# Fitting a minibinder to the sulfurtransferase TusA

The binder covers a mostly helical face of the sulfurtransferase TusA, where leucines, a proline and a tyrosine lie among charged and polar side chains. All structures here are predictions, and each effect on binding is computed from them rather than measured.

Target sequence: MTEIHIDKRVDATGLACPLPLLKAKQALNSLEVGQVLEVIATDAGSVRDFKAYADLSNHELISTTENNQTYIHLLRRG

Starting binder, 78 residues: GPSLREIVKEEIRILLEEYGHLPSAGSDEEVARDFLQLLREADESDLDAARAEFTALLQIMVRYGYIRALKIILEELQ

Backbone model:
Amino acid sequence: MTEIHIDKRVDATGLACPLPLLKAKQALNSLEVGQVLEVIATDAGSVRDFKAYADLSNHELISTTENNQTYIHLLRRG
Amino acid sequence: GPSLREIVKEEIRILLEEYGHLPSAGSDEEVARDFLQLLREADESDLDAARAEFTALLQIMVRYGYIRALKIILEELQ
Repeated sequence: MTEIHIDKRVDATGLACPLPLLKAKQALNSLEVGQVLEVIATDAGSVRDFKAYADLSNHELISTTENNQTYIHLLRRG
Repeated sequence: GPSLREIVKEEIRILLEEYGHLPSAGSDEEVARDFLQLLREADESDLDAARAEFTALLQIMVRYGYIRALKIILEELQ
């Protein structure tokens, strides 16, 4: 991935699941279709949660990356 | 047809019938509060999409054991 414009960022570090997902949904509600949300989480359970949520929604999980026990999720509003 | 509020209320009743006997996790109050705020602010213009998203959120909450949170939510929706 060379360049993706991030329209909004949510800091969900320190939050236990499912709170990162709930905060992400609130942020997605404020975006236009096609816009991109970045969510930063520290609970490893967020990986499964964001995938499950995207699979059941119109939103696209663009990527999940891990760095030093931090998980960065990119979601496109569907 | 039923409103999003009524759909979610019924789904919670069904989940509590199956899982309501299980012990609950911590942070139930915060999870319930955030969920209720999302439901209050929900865009019902595409009811099928909204329903799918809330179903996903509820399933994930059950997976993490937020059973008391579901009870709090149901009580508030009464």

Binder helix 2 lies along target P18, L19, L22, K23, K25 and Q26, while helix 3 extends the interface to target R48, D49, Y53 and L56. Each mutant is made from the baseline, the best design so far, and compared with it. Residues belong to the binder unless marked as the target's.

## Helix 2 and its neighbors

L38N, in helix 2, is computed to be favorable. Leucine rests against target L22, K25 and Q26. Asparagine still touches the last two and hydrogen-bonds to the backbone of target L22 and Q26, which plausibly explains the gain. L38N enters the baseline.

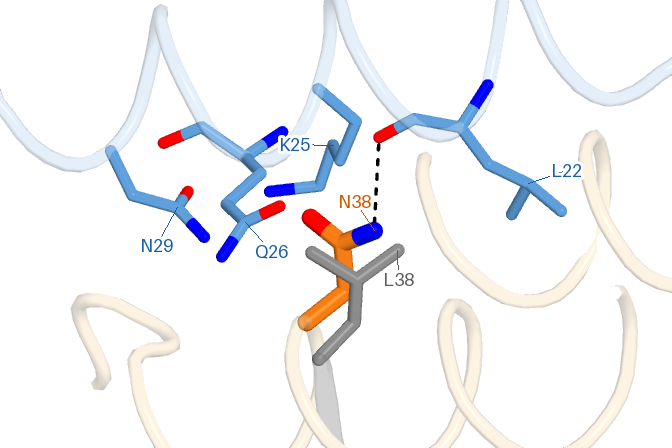
L38N with target L22, K25, Q26 and N29, showing the old side chain in gray, the new in orange and target residues in blue. Dashes in these pictures mark polar contacts in a single prediction; the text goes by what most predictions agree on, which may be fewer bonds.

V31R is predicted to be tolerated, leaving the baseline as it is. Arginine preserves valine's contacts with target P18 and L19, reaches target L22 and hydrogen-bonds to the backbone of target A16 and C17. However, Y66 loses its own bond to target C17, so gains and losses may cancel.

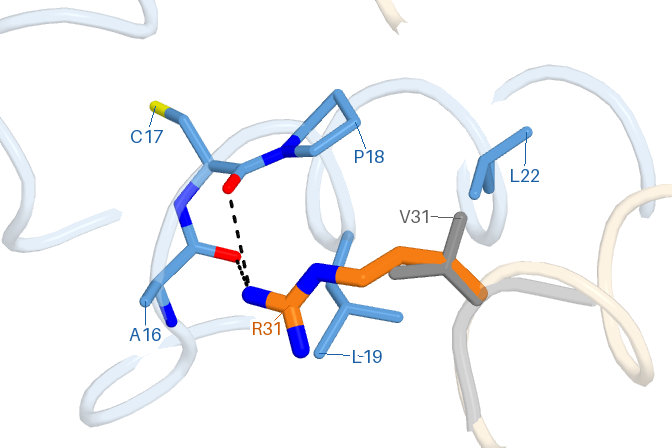
V31R with target A16, C17, P18, L19 and L22.

D34E with A49H gives a poorer predicted binder. Glutamate retains aspartate's packing and its salt bridge to target K23, while histidine, on helix 3, hydrogen-bonds to target N58, which alanine only grazes. These contacts do not explain the decline.

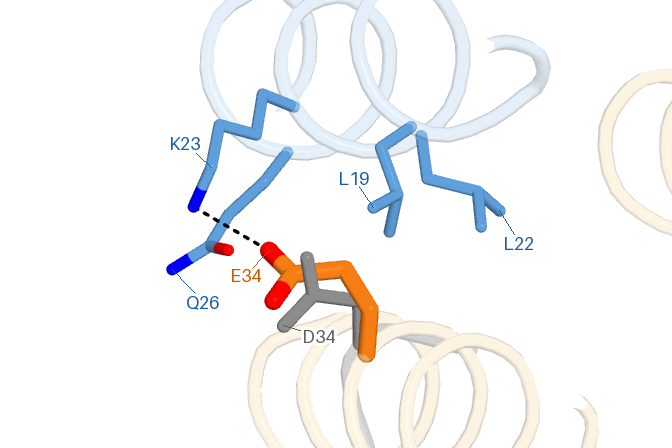
D34E beside target L19, L22, K23 and Q26.

The calculation disfavors V31A with D34F. Alanine gives up valine's packing against target P18 and L19. Phenylalanine lies against target L22, K23 and Q26 but cannot form aspartate's salt bridge. Either loss could be responsible.

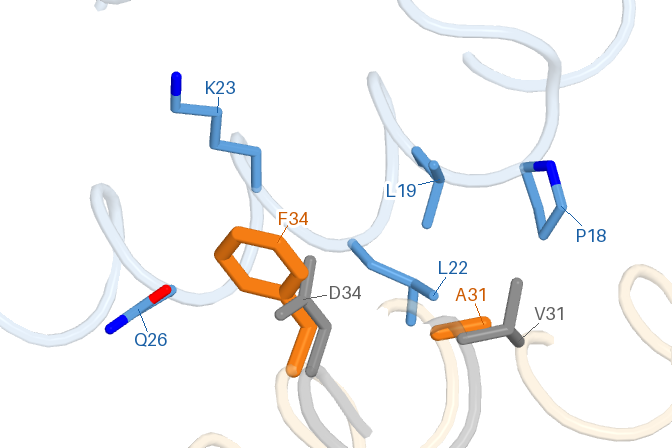
V31A and D34F with target P18, L19, L22, K23 and Q26.

M61Q, in helix 3, is predicted to be severely damaging. Methionine only brushes target P18, yet the mutant cannot be placed reliably on the target. A nonpolar side chain here may support the binder's own packing.

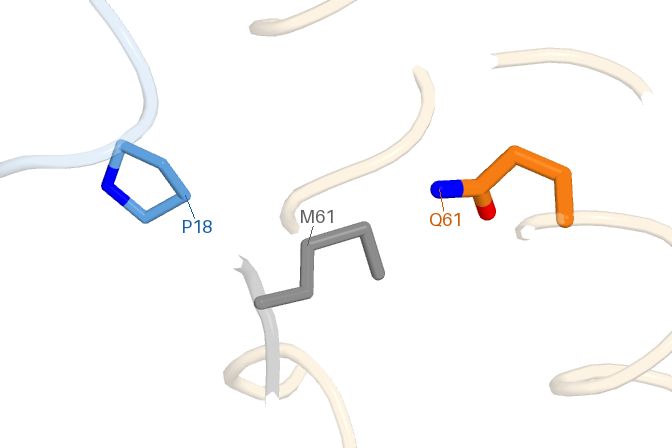
M61Q, overlaid on the baseline pose, near target P18.

Combining D34V, A49L and M61N is computed to be highly unfavorable. Leucine gains packing against target S57 and N58, but valine forfeits the salt bridge to target K23, and asparagine makes only glancing contacts. A polar residue at 61 is again a suspect, though its effect is not isolated.

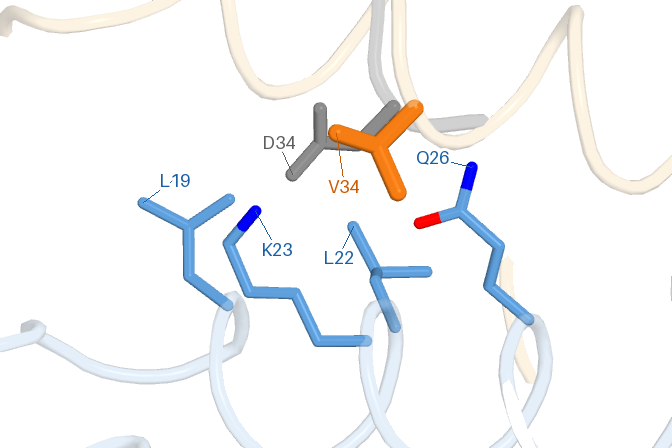
D34V with target L19, L22, K23 and Q26.

V31K is expected to reduce affinity sharply. Lysine touches target P18 and L19 just as valine does, so the contacts offer no clear cause. Positive charge alone is an inadequate explanation, since arginine is tolerated here.

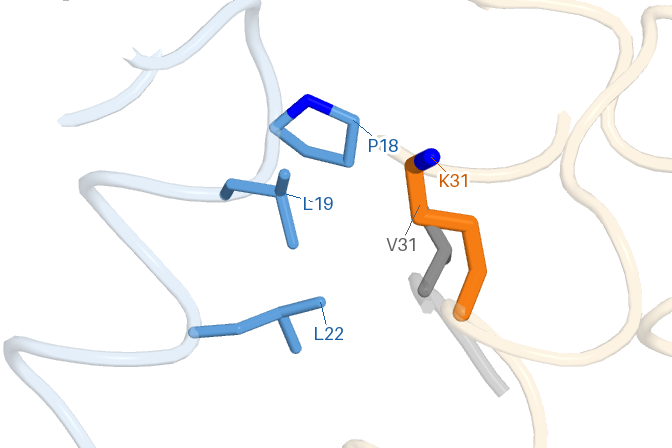
V31K beside target P18, L19 and L22.

D34Q is computed to be roughly neutral and is not kept. Glutamine stays against target L22 but loses target L19 and the salt bridge to target K23, while Q37 picks up target Q26. The bridge thus appears dispensable, a reason for caution in blaming its loss for the earlier declines.

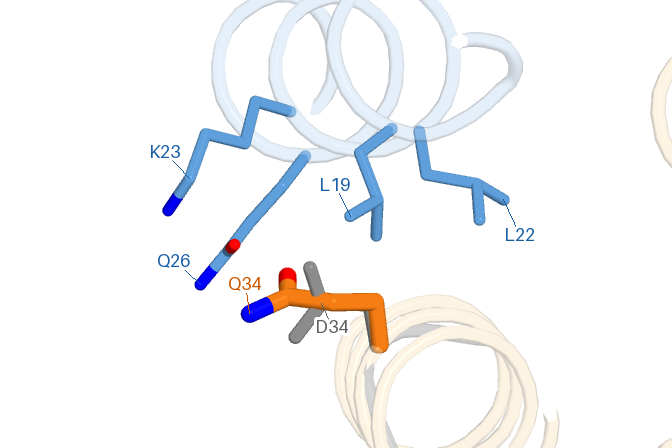
D34Q with target L19, L22, K23 and Q26.

## Helix 3 and the edge around target Q26

Q37K, R63D and Y64K together are disfavored by the calculation. K37 makes firmer contact with target Q26, and K64 replaces tyrosine's hydrogen bond to target D49 with a salt bridge. D63, however, loses arginine's contacts with target R48 and D49, which may outweigh those additions.

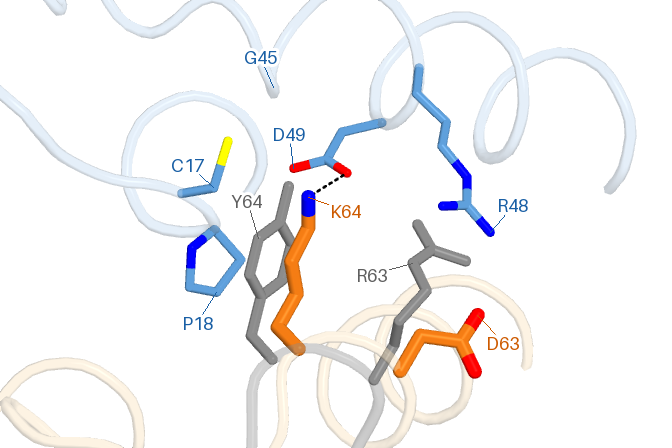
Y64K and R63D with target C17, P18, G45, R48 and D49.

Q37R with L57M is expected to enhance affinity. Arginine settles against target Q26, which glutamine scarcely reaches. Methionine keeps leucine's contacts with target L22 and K25 but releases target L21 and Y53, and E30 gains a salt bridge to target K23. Both mutations join the baseline, and their contributions cannot be separated.

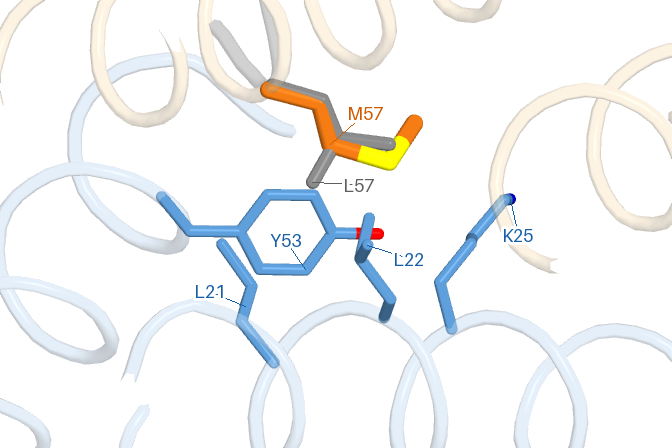
L57M among target L21, L22, K25 and Y53.

The mutant carrying R37K, N38D and Q59V is a much poorer predicted binder. Lysine lets go of target Q26, while valine meets target L56. Aspartate trades asparagine's backbone hydrogen bonds for a salt bridge to target K25 and a hydrogen bond to target N29. Unlike an amide, a carboxylate cannot donate hydrogen bonds to backbone carbonyls, which may be part of the cost.

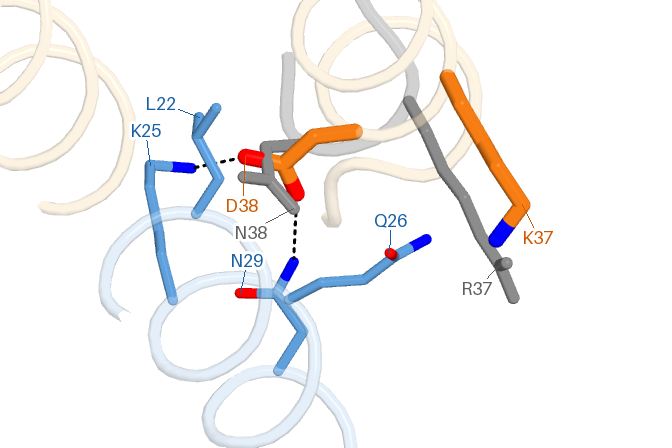
N38D and R37K with target L22, K25, Q26 and N29.

Y64H is predicted to be advantageous and is carried forward. Histidine keeps tyrosine's packing against target C17, P18 and D49 and the hydrogen bond to that aspartate, while dropping a bond to the backbone of target G45. The smaller ring may fit this site more comfortably, although the contacts do not establish that.

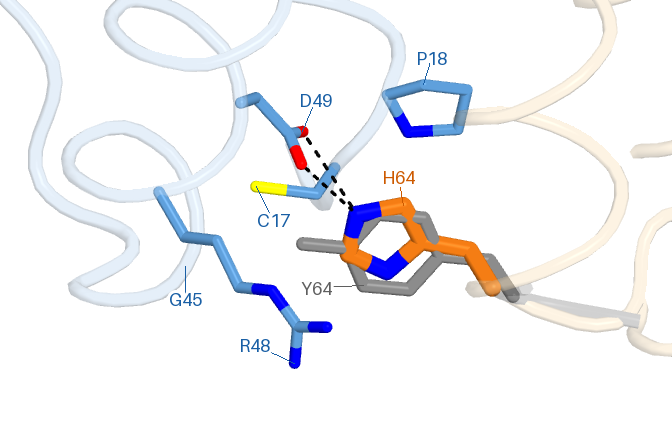
Y64H with target C17, P18, G45, R48 and D49.

A56V makes little predicted difference, so alanine stays. Valine adds target A52 to the existing contacts with target Y53 and L56, but M57 parts from target L22 and I60 from target Y53. The added bulk seems merely to redistribute packing.

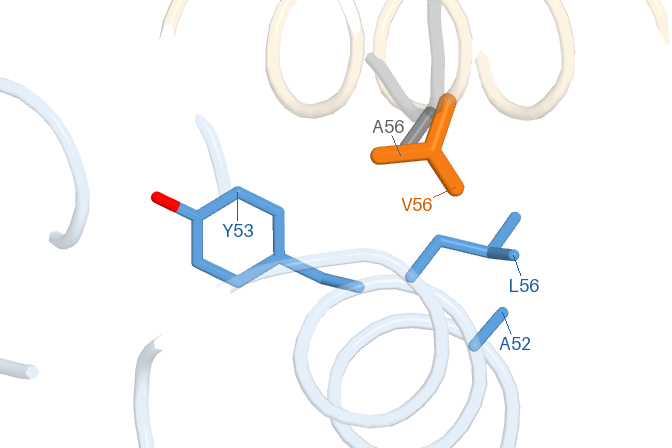
A56V beside target A52, Y53 and L56.

R63D, now alone, is computed to be unfavorable. Arginine sits close to the like-charged target R48, which makes a charge reversal look attractive on paper. Yet it also packs against that residue and forms a salt bridge with target D49. The short aspartate does neither, suggesting that those interactions outweigh the repulsion.

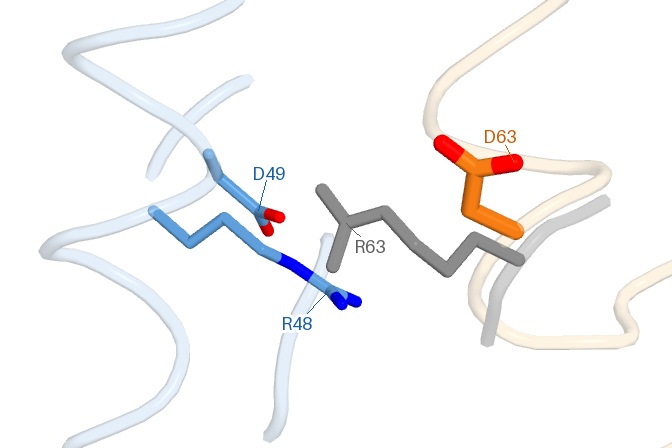
R63D with target R48 and D49.

## Both helices around target K25

D34N, R37K and E53I are predicted to be very damaging in combination. In the baseline, D34 pairs with target K23, R37 touches target Q26, and E53 forms a salt bridge with target K25 and hydrogen bonds with target Y53 and H59. The mutant has no trustworthy modelled placement. Isoleucine cannot sustain glutamate's polar network, a plausible cause, but the other mutations may contribute.

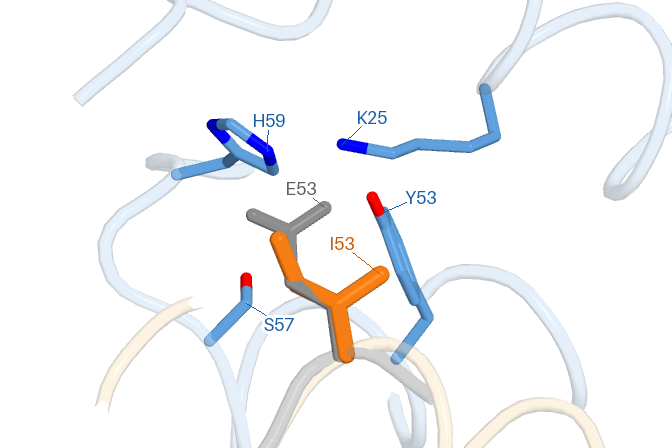
E53I, overlaid on the baseline pose, with target K25, Y53, S57 and H59.

Together, E30R, N38I and A49S are expected to reduce affinity. Position 30 still touches target L19, and serine adds a hydrogen bond to target N58. Isoleucine packs much as the original leucine does, without asparagine's backbone bonds, and D34 loses its salt bridge. The result fits a preference for asparagine at 38 without isolating it.

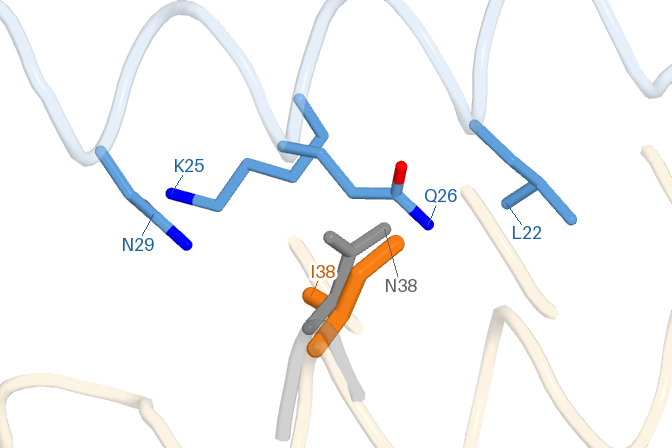
N38I with target L22, K25, Q26 and N29.

## The patch near target P18 and D49

The calculation favors S27G, I60A and M61I together, and all three enter the baseline. Loop position 27 has no lasting target contact before or after. Alanine gives up most of isoleucine's packing against target L21, D49, A52 and Y53, and position 61 still only skims target P18. The contacts leave the gain unexplained, though changes within the binder's fold might contribute.

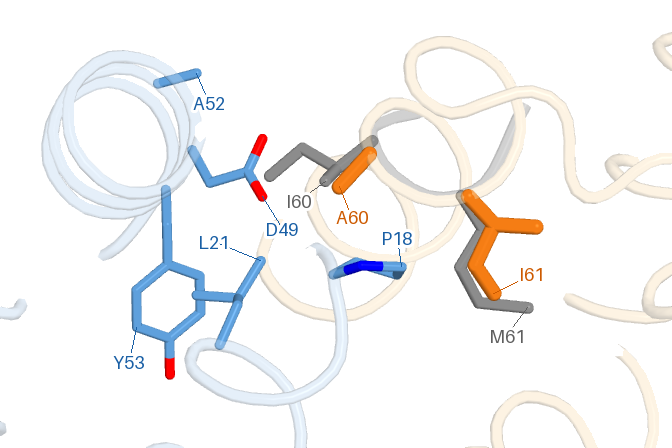
I60A and M61I with target P18, L21, D49, A52 and Y53.

H64Q yields a far poorer predicted binder. Glutamine remains against target C17 and P18 but loses target G45 and D49, including the hydrogen bond to the latter. Tyrosine and histidine both make that bond, so a rigid ring may hold the donor in place better than a flexible chain.

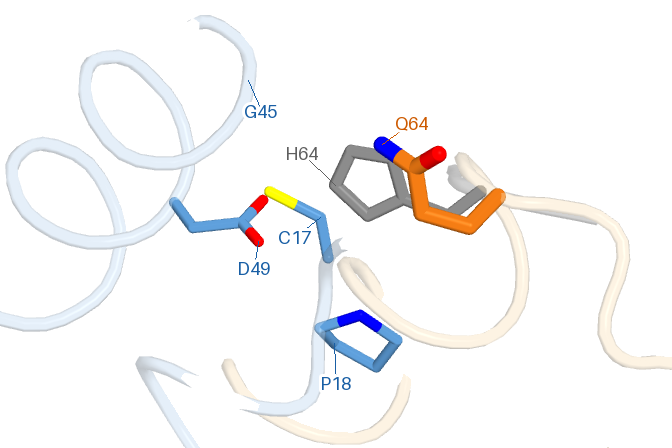
H64Q with target C17, P18, G45 and D49.

## The whole interface

The best design carries S27G, Q37R, L38N, L57M, I60A, M61I and Y64H. It is a far better predicted binder than the starting design, and its interface is modelled with confidence.

Final binder: GPSLREIVKEEIRILLEEYGHLPSAGGDEEVARDFLRNLREADESDLDAARAEFTAMLQAIVRHGYIRALKIILEELQ

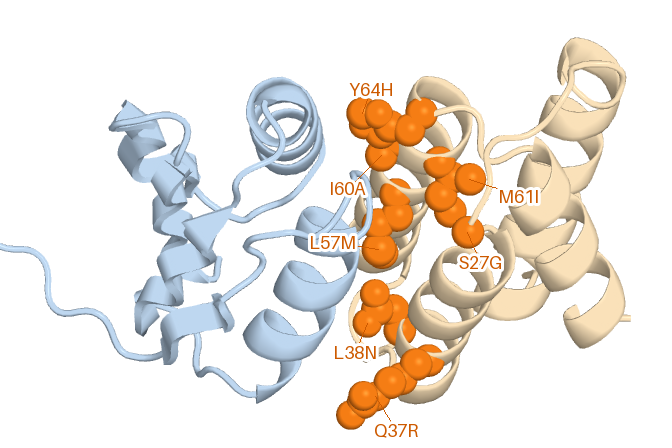
The final complex, with the target pale blue, the binder pale orange and side chains that differ from the start as orange spheres.

On helix 2, the predictions favor asparagine at 38, bonding to the backbone of target L22 and Q26. Valine at 31 covers target P18 and L19, where arginine is tolerated, and position 34 accepts aspartate or glutamine. Arginine at 37, against target Q26, is favored jointly with methionine at 57 on helix 3, against target L22 and K25.

Elsewhere on helix 3, they favor histidine at 64 and arginine at 63, both engaging target D49. Glutamate at 53 links target K25, Y53 and H59, though it is never varied alone. Alanine or valine suits 56, and every baseline keeps 61 nonpolar.

The clearest predicted liabilities are lysine at 31, glutamine at 61 or 64, and aspartate at 63. With less certainty, because the evidence comes from combined mutations, the predictions also argue against aspartate or isoleucine at 38 and isoleucine at 53.